Student: The target is a DUF386 domain-containing protein from Chloroflexota, and the site spans several strands and their surrounding loops.

Target sequence: MIFDQLSEWPRYFSSAPWRLAFEYVLALKPDAADGRHALQGDDIYAMVTAYESGAAKQSVLEAHRTYIDIQATLQGTERLDWFALSGLQVQTAYDAKTDAAFFVHPGTVGAQLVLRPGLFTVLYPADVHIPGLASGAPEAIKKVVVKVRAALVQ

Starting minibinder, 80 residues: QSDEEFKKDWEYLQKQMKKQIKAAKKQGGIKFESPEEEKEYINNIKRLFNQRMQNIPREDLSGKELEELFKEFVEKNKDL

Co-folded model of the target and the binder:
């Protein structure tokens, strides 16, 4: 898991796929259209969404295998709870159609990440997470998630 | 292009989510104790479903398939 300022992305990555993804995120404005945007076919794509952060009463721990996440907020402050994969109990087995597996909450959070404009996190397949949480009161969020096919950057 | 088609289907689905939740409420499948609880449920179900759809590659997911996936998601998460 990586958590840093967007401007610091070159400290972690130098290859063309990562440069394409981070240059897209850095150019994105809060008024960007919601929806899905292909950056490089299905190898790299972005999803821009708007929602209200919430007390996610029924949120589940999730992890991905085919894609690595870059998550950044364009507007608003959101909490993302992180968990190490090792030792978690599987709740729902991995489904390749949805690129997700779900896990039972272990009772404690590994790390709480507070995402606000100018920050990012990279979540690898071993980075189990709950995104979209209120950091205090619920608020309006504009968010980008860039999916980078893990096989592309191994 | 297929990204423009997905964007159009996505926008349509965002408009239909509220209608489908209200229909489930009328059928007695979802019950709310207050308008505030209903608003919270709509916001949460929309947020959670959108998070799930982010994980599906751009591949052949039509607007009809999106609607069917949302209906199934609401059905499985009536107690959210």
């Amino acid at each position: 898991m990586i958590f840093d300022q967007l401007s610091e992305w070159p400290r972690y990555f130098s290859s063309a796929p990562w440069r394409l993804a981070f240059e897209y995120v850095l150019a994105l404005k809060p008024d960007a259209a919601d929806g899905r945007h292909a950056l490089q076919g299905d190898d790299i794509y972005a999803m821009v969404t708007a929602y209200e952060s919430g007390a996610a009463k029924q949120s589940v721990l999730e992890a991905h295998r085919t894609y690595i996440d870059i998550q950044a907020t364009l507007q608003g402050t959101e909490r993302l709870d992180w968990f190490a994969l090792s030792g978690l109990q599987v709740q729902t087995a991995y489904d390749a159609k949805t690129d997700a597996a779900f896990f039972v909450h272990p009772g404690t959070v590994g790390a709480q990440l507070v995402l606000r404009p100018g920050l990012f996190t990279v979540l690898y397949p071993a980075d189990v997470h709950i995104p979209g949480l209120a950091s205090g009161a619920p608020e309006a969020i504009k968010k980008v998630v860039v999916k980078v096919r893990a096989a592309l950057v191994q | 292009q297929s990204d423009e088609e997905f964007k159009k289907d996505w926008e349509y689905l965002q408009k239909q989510m509220k209608k489908q939740i209200k229909a489930a409420k009328k059928q007695g499948g979802i019950k709310f104790e207050s308008p505030e609880e209903e608003k919270e449920y709509i916001n949460n179900i929309k947020r959670l479903f959108n998070q799930r759809m982010q994980n599906i590659p751009r591949e052949d997911l039509s607007g009809k398939e999106l609607e069917e996936l949302f209906k199934e998601f609401v059905e499985k998460n009536k107690d959210l």

Tutor: Every structure and outcome here is a computed prediction, not a measurement.

Student: What does E40Y do in helix 2?

Tutor: It scores level with the starting design, which remains the current lead. Glu40's salt bridge to target Lys57 gives way to tyrosine packing on target Ala55, and the pose shifts. Gains and losses may cancel.

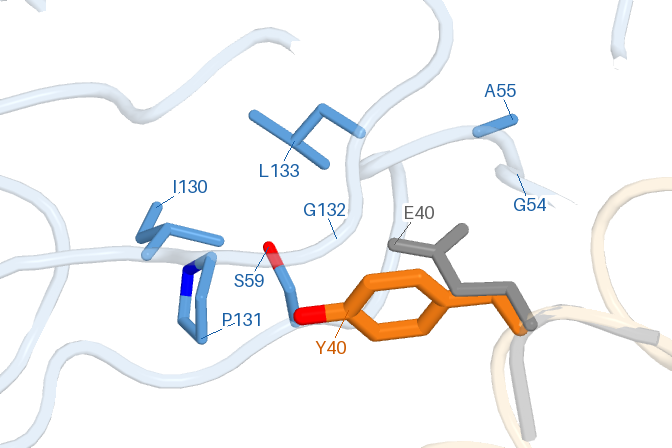
E40Y near target Ala55 and Ser59, with the old binder overlaid on the new pose (old side chain gray, new orange, target residues blue). Here and below, any dashes link polar atoms that lie close in one sampled model; the text goes by what most predictions agree on, which may be fewer bonds.

Student: And Q54W+N55K+P57A+D79F?

Tutor: Predicted affinity falls sharply, and the binder cannot be placed reliably. Gln54 lay against target Met47 and Val145, while Asn55 hydrogen-bonded to target Glu62 and Lys147. Crowding by tryptophan or repulsion between lysines is plausible, but neither is isolated.

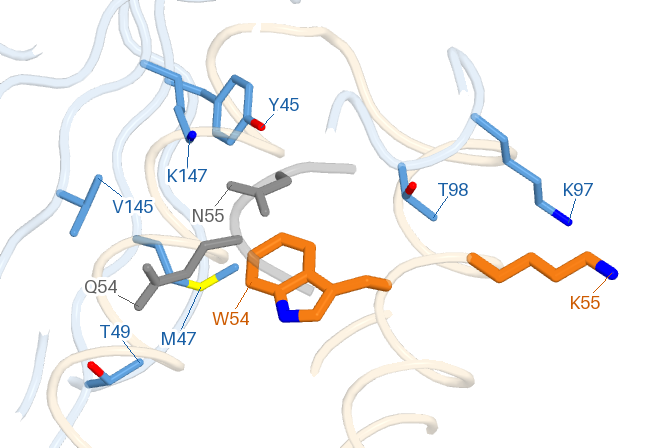
N55K and Q54W overlaid on the earlier pose, near target Met47, Val145 and Lys147.

Student: What about K22R+N50T?

Tutor: This design scores far above the start and becomes the current lead. In helix 2, Thr50 rests on target Thr49, where asparagine had no stable contact. Its methyl group may help, although Arg22, off the interface in helix 1, could also contribute.

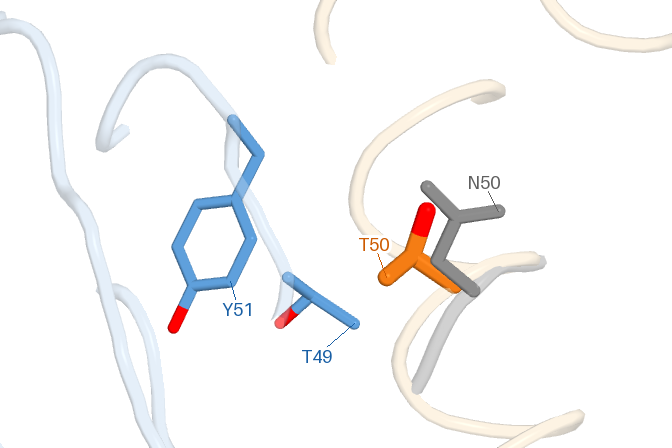
N50T beside target Thr49 and Tyr51.

Student: How does R52Q+Q54T+R58K fare?

Tutor: It is computed to be favorable, and all three carry forward. The smaller Thr54 still meets target Met47 and Val145, and binder Trp10 now reaches that methionine. Gln52 loses contact with target Phe102, and Lys58 its backbone bond to target Arg36. A closer fit may outweigh those losses.

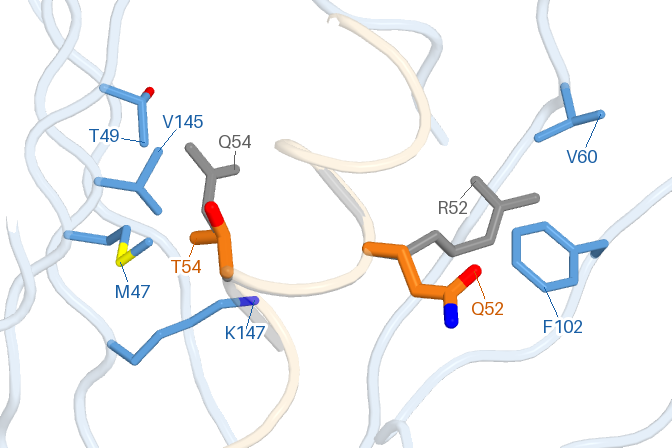
Q54T and R52Q with target Met47, Val145 and Phe102.

Student: And F6M+R47K+E59G?

Tutor: The calculation strongly disfavors it. In helix 1, Met6 loses phenylalanine's contact with target Met47. In helix 2, Lys47 keeps target Tyr51 but lacks arginine's packing on target Ser53 and Gly54. Positive charge alone may be insufficient, though the substitutions cannot be separated.

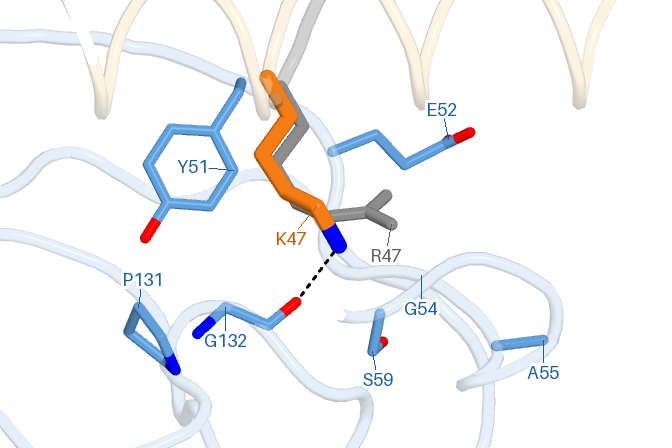
R47K near target Tyr51, Gly54 and Gly132.

Student: What happens with N44E+L48V+N55F+K58S?

Tutor: It is predicted to bind far worse, in a different pose. Phenylalanine cannot reproduce Asn55's hydrogen bonds to target Glu62 and Lys147, and lies against target Lys97 and Thr98 instead. That may remove a polar anchor.

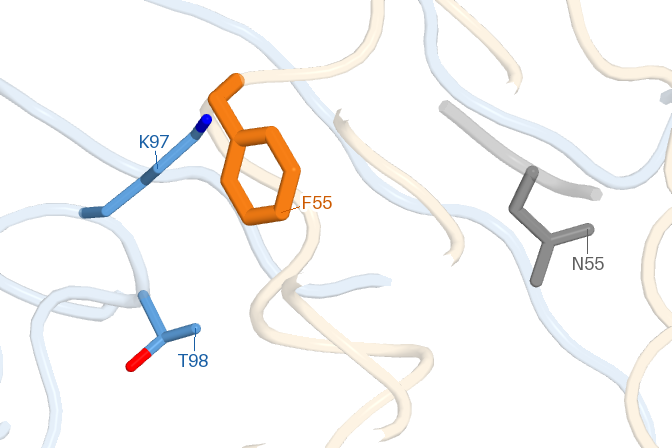
N55F near target Lys97 and Thr98, with the old binder overlaid on the new pose.

Student: What does D3N do in helix 1?

Tutor: Predicted affinity falls. Asp3 formed a salt bridge with target Arg36 and contacted target His37 and Ala38. Neutral asparagine only hydrogen-bonds to that arginine's backbone, suggesting the carboxylate helps seat this helix.

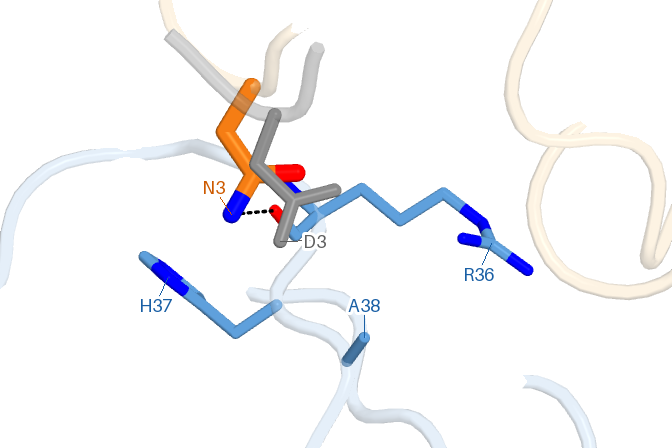
D3N beside target Arg36, His37 and Ala38.

Student: And R47V?

Tutor: It scores far below the current lead. Arg47 spanned target Tyr51, Ser53, Gly54 and Gly132 and bonded to the backbone of target Glu52. Valine retains only the tyrosine contact, probably because it is short and its side chain cannot donate hydrogen bonds.

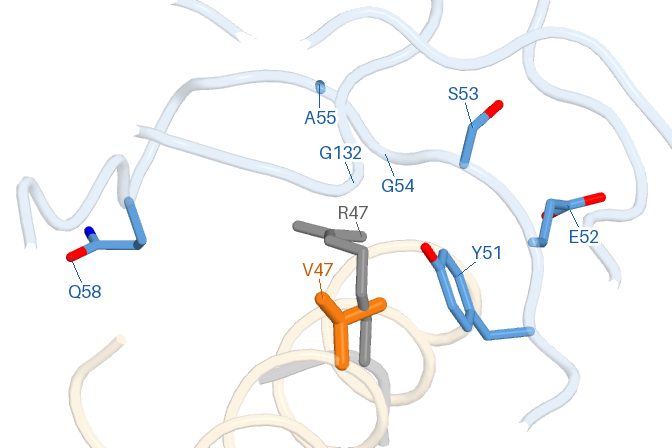
R47V near target Tyr51, Glu52 and Gly132.

Student: How about Q20I in helix 1?

Tutor: It is predicted to bind better and joins the current lead. Neither side chain steadily touches the target. Elsewhere, Arg47 gains a bond to the backbone of target Gln58 and Asp3 loses its salt bridge, so the contacts offer no clear explanation.

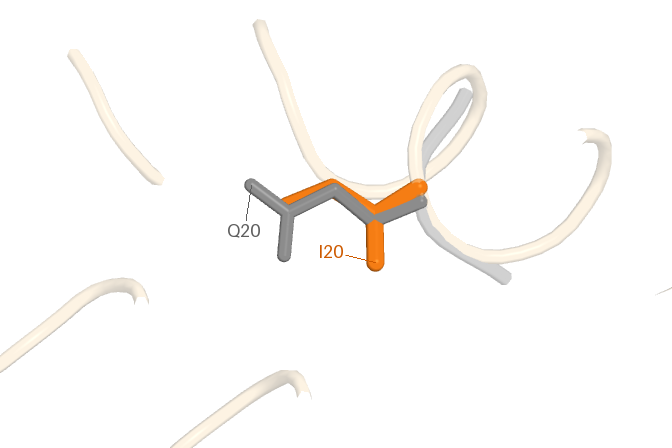
Q20I, with no target residue close enough to draw.

Student: What does R47L give?

Tutor: A large fall in predicted affinity. Leucine meets target Tyr51 and Gly132 but gives up packing on target Ser53 and Gly54 and hydrogen bonds to target Gln58 and Ser59. Hydrophobic bulk apparently cannot replace arginine's polar tip.

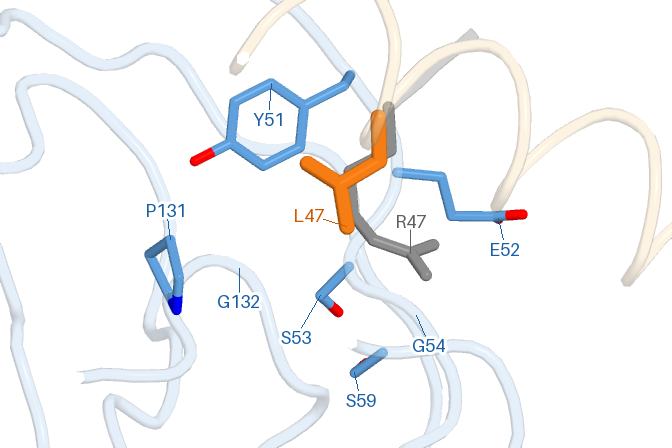
R47L near target Tyr51, Ser59 and Gly132.

Student: And R47T+P57W?

Tutor: The pair is computed to be highly unfavorable. Thr47 touches target Tyr51 and Ala55 without arginine's hydrogen bonds. In the binder's loop, Trp57 leaves target Tyr67 for the surface around target Arg36 and Ala38, possibly disturbing Asp3, which loses its bond there.

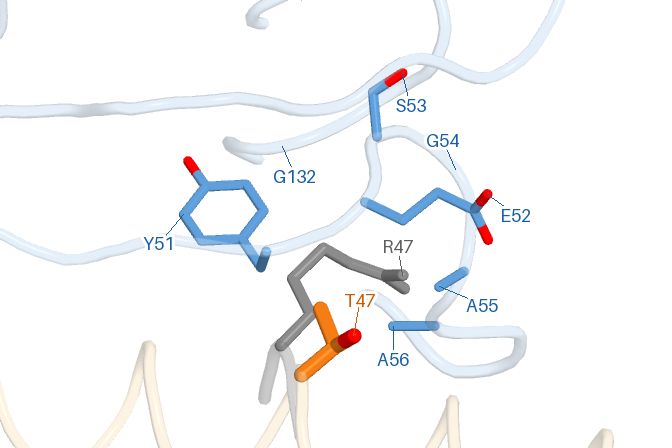
R47T near target Tyr51 and Ala55.

Student: What about F6Q+N43R+M53Y+P57F?

Tutor: It scores far lower, and the pose changes. Arg43 gains a salt bridge to target Glu52, but Gln6 loses target Arg36 and Met47, and Phe57 loses target Tyr67. The new charge pair seemingly cannot offset the lost packing.

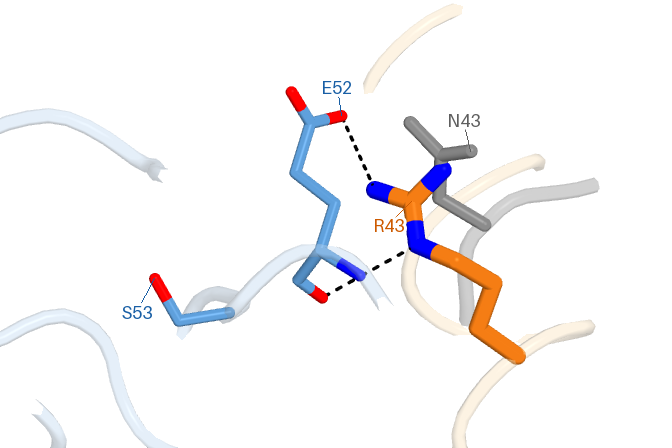
N43R beside target Glu52 and Ser53.

Student: And R47E+L80V?

Tutor: The calculation heavily disfavors it. Glu47 still touches target Tyr51 and Gly132, but a carboxylate cannot donate hydrogen bonds as arginine does. At the binder's end, Val80 also drops leucine's contact with target Gln58, so both may contribute.

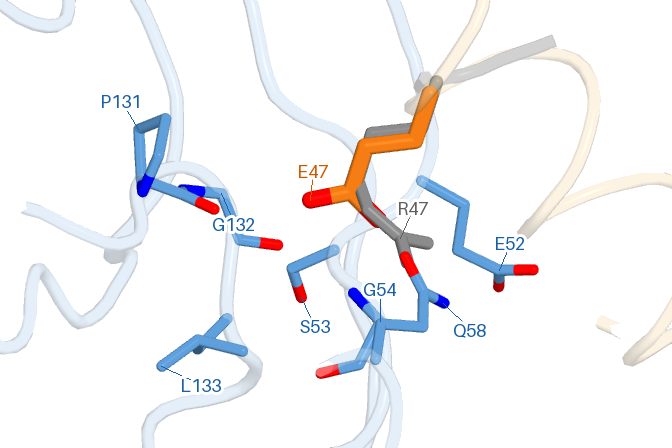
R47E near target Gly54, Gln58 and Gly132.

Student: How does A23E+K25F+V74L compare?

Tutor: Predicted binding is much worse. These positions in helices 1 and 3 have no lasting target contact before or after, yet binder Asp3, Trp10 and Asn43 all lose some packing. The binder's own fold may be disturbed, but the contacts don't establish that.

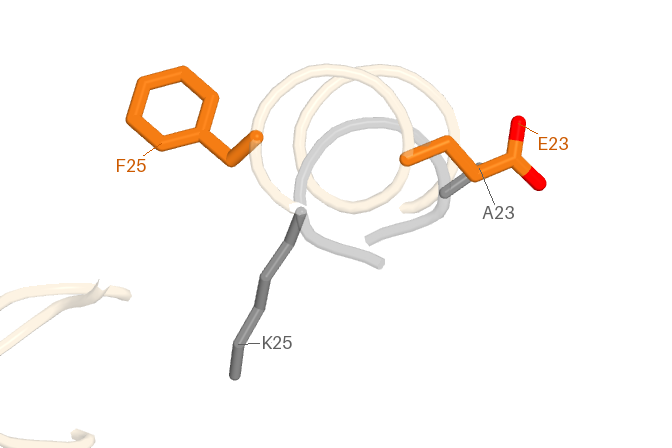
A23E and K25F, with no target residue near enough to show.

Student: And F6Y+K46N+I56L?

Tutor: It scores far below the current lead. Tyr6 keeps phenylalanine's partners, and Asn46 only grazes the target. Leu56 loses isoleucine's packing on target Thr98 and backbone bond to target Tyr45, while Pro57 leaves target Tyr67. The loop may depend on isoleucine's shape.

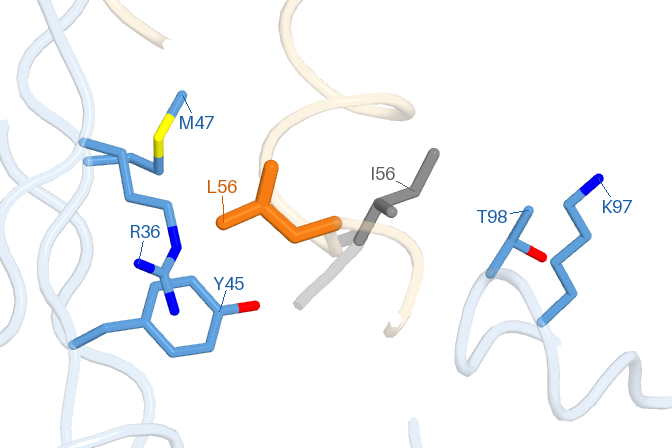
I56L near target Tyr45, Lys97 and Thr98.

Student: What comes of K25F+N43A+Q51I+D60S?

Tutor: Predicted affinity rises, making this the current lead. In helix 2, Ile51 keeps glutamine's contact with target Pro131 and adds the ring of target Tyr51, a suitable nonpolar partner. Ser60 newly bonds to the backbone of target Lys97. Ala43 forfeits a hydrogen bond to target Glu52, and Phe25 stays off the interface. No substitution can take sole credit.

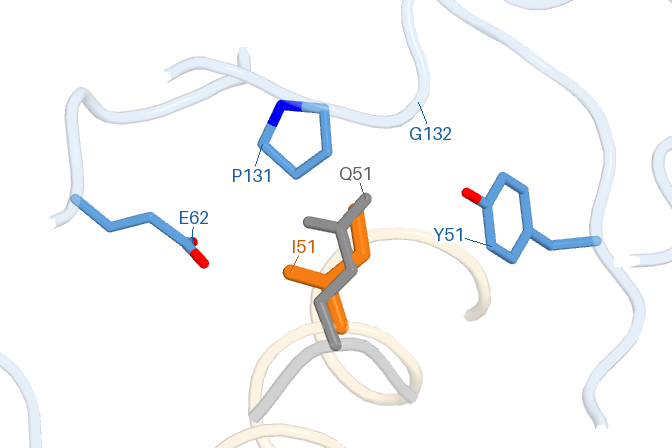
Q51I beside target Tyr51 and Pro131.

Student: What about K64E in the loop?

Tutor: It is computed to be unfavorable. Neither residue holds a target contact, but Lys58 loses its salt bridge to target Asp42, and Asn44 its bond to target Gln58. The charge reversal may act indirectly.

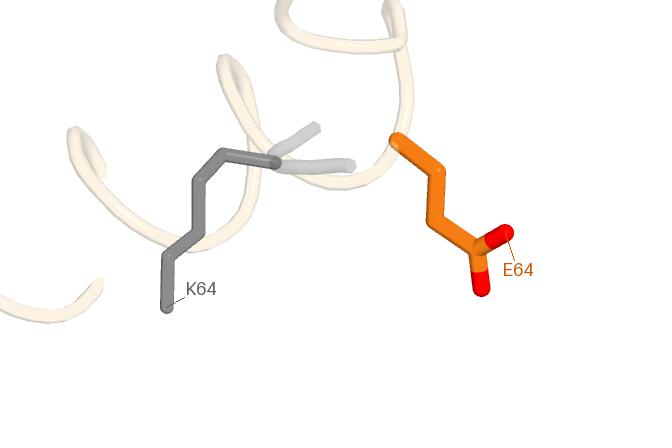
K64E, with the old binder overlaid on the new pose and no target residue nearby.

Student: And I51Y?

Tutor: It is predicted to bind worse. The new tyrosine keeps isoleucine's packing partners and adds hydrogen bonds to target Tyr51 and Lys143. However, binder Thr50 loses target Tyr51, and Asn55 its bond to target His64. The larger ring may unsettle its neighbors.

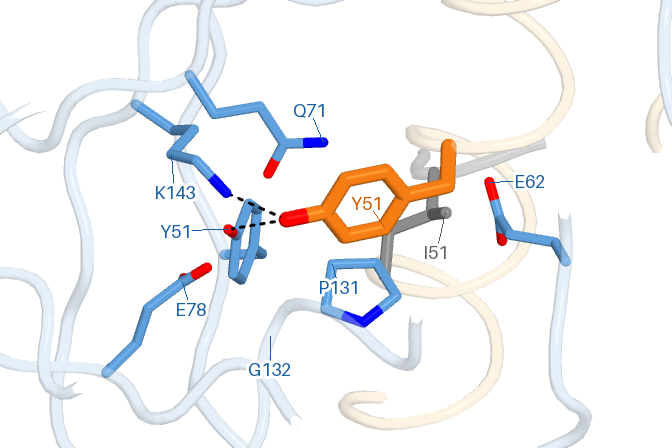
I51Y near target Tyr51, Pro131 and Lys143.

Student: What does Q16F do?

Tutor: Predicted affinity is essentially unchanged, so it is not kept. Neither residue engages the target from this helix 1 position.

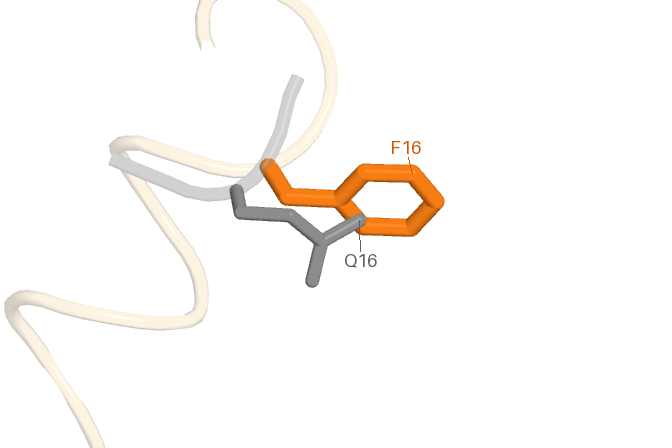
Q16F, with no target residue within drawing range.

Student: Which design is best overall?

Tutor: The one carrying Q20I+K22R+K25F+N43A+N50T+Q51I+R52Q+Q54T+R58K+D60S, which is predicted to bind far better than the start.

Its sequence: QSDEEFKKDWEYLQKQMKKIIRAAFKQGGIKFESPEEEKEYIANIKRLFTIQMTNIPKESLSGKELEELFKEFVEKNKDL

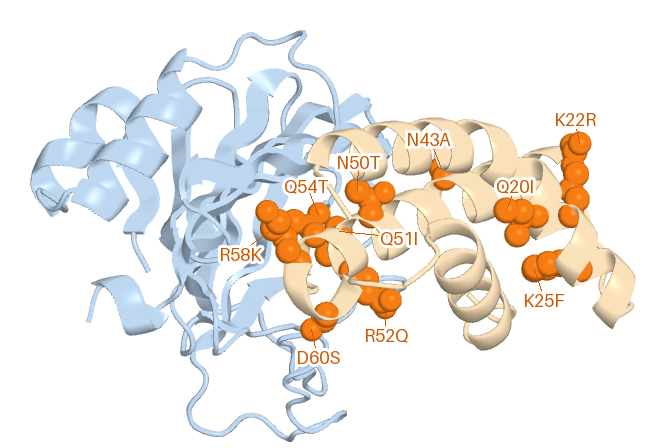
The final complex, with the target pale blue, the binder pale orange and side chains that differ from the start as orange spheres.

Student: So what does this target want from a binder?

Tutor: The predictions most clearly favor arginine at binder position 47, reaching across target Tyr51 to hydrogen-bond with the adjacent loop. Every design replacing it scores far lower. Along the same helix, they favor compact side chains, Thr50, Ile51 and Thr54, against the target's strands, and polar Asn55 beside target Glu62, His64 and Lys147.

On the flanks, they favor acidic Asp3 near target Arg36, aromatic Phe6 on target Met47, and a loop with Ile56 and Pro57 against target Thr98 and Tyr67. Apart from binder positions 3, 47 and 51, these preferences rest on combined substitutions.

They argue against large aromatics at binder positions 51, 54, 55 and 57, and against glutamate at 64. An added hydrogen bond or salt bridge is worth judging alongside the contacts lost around it.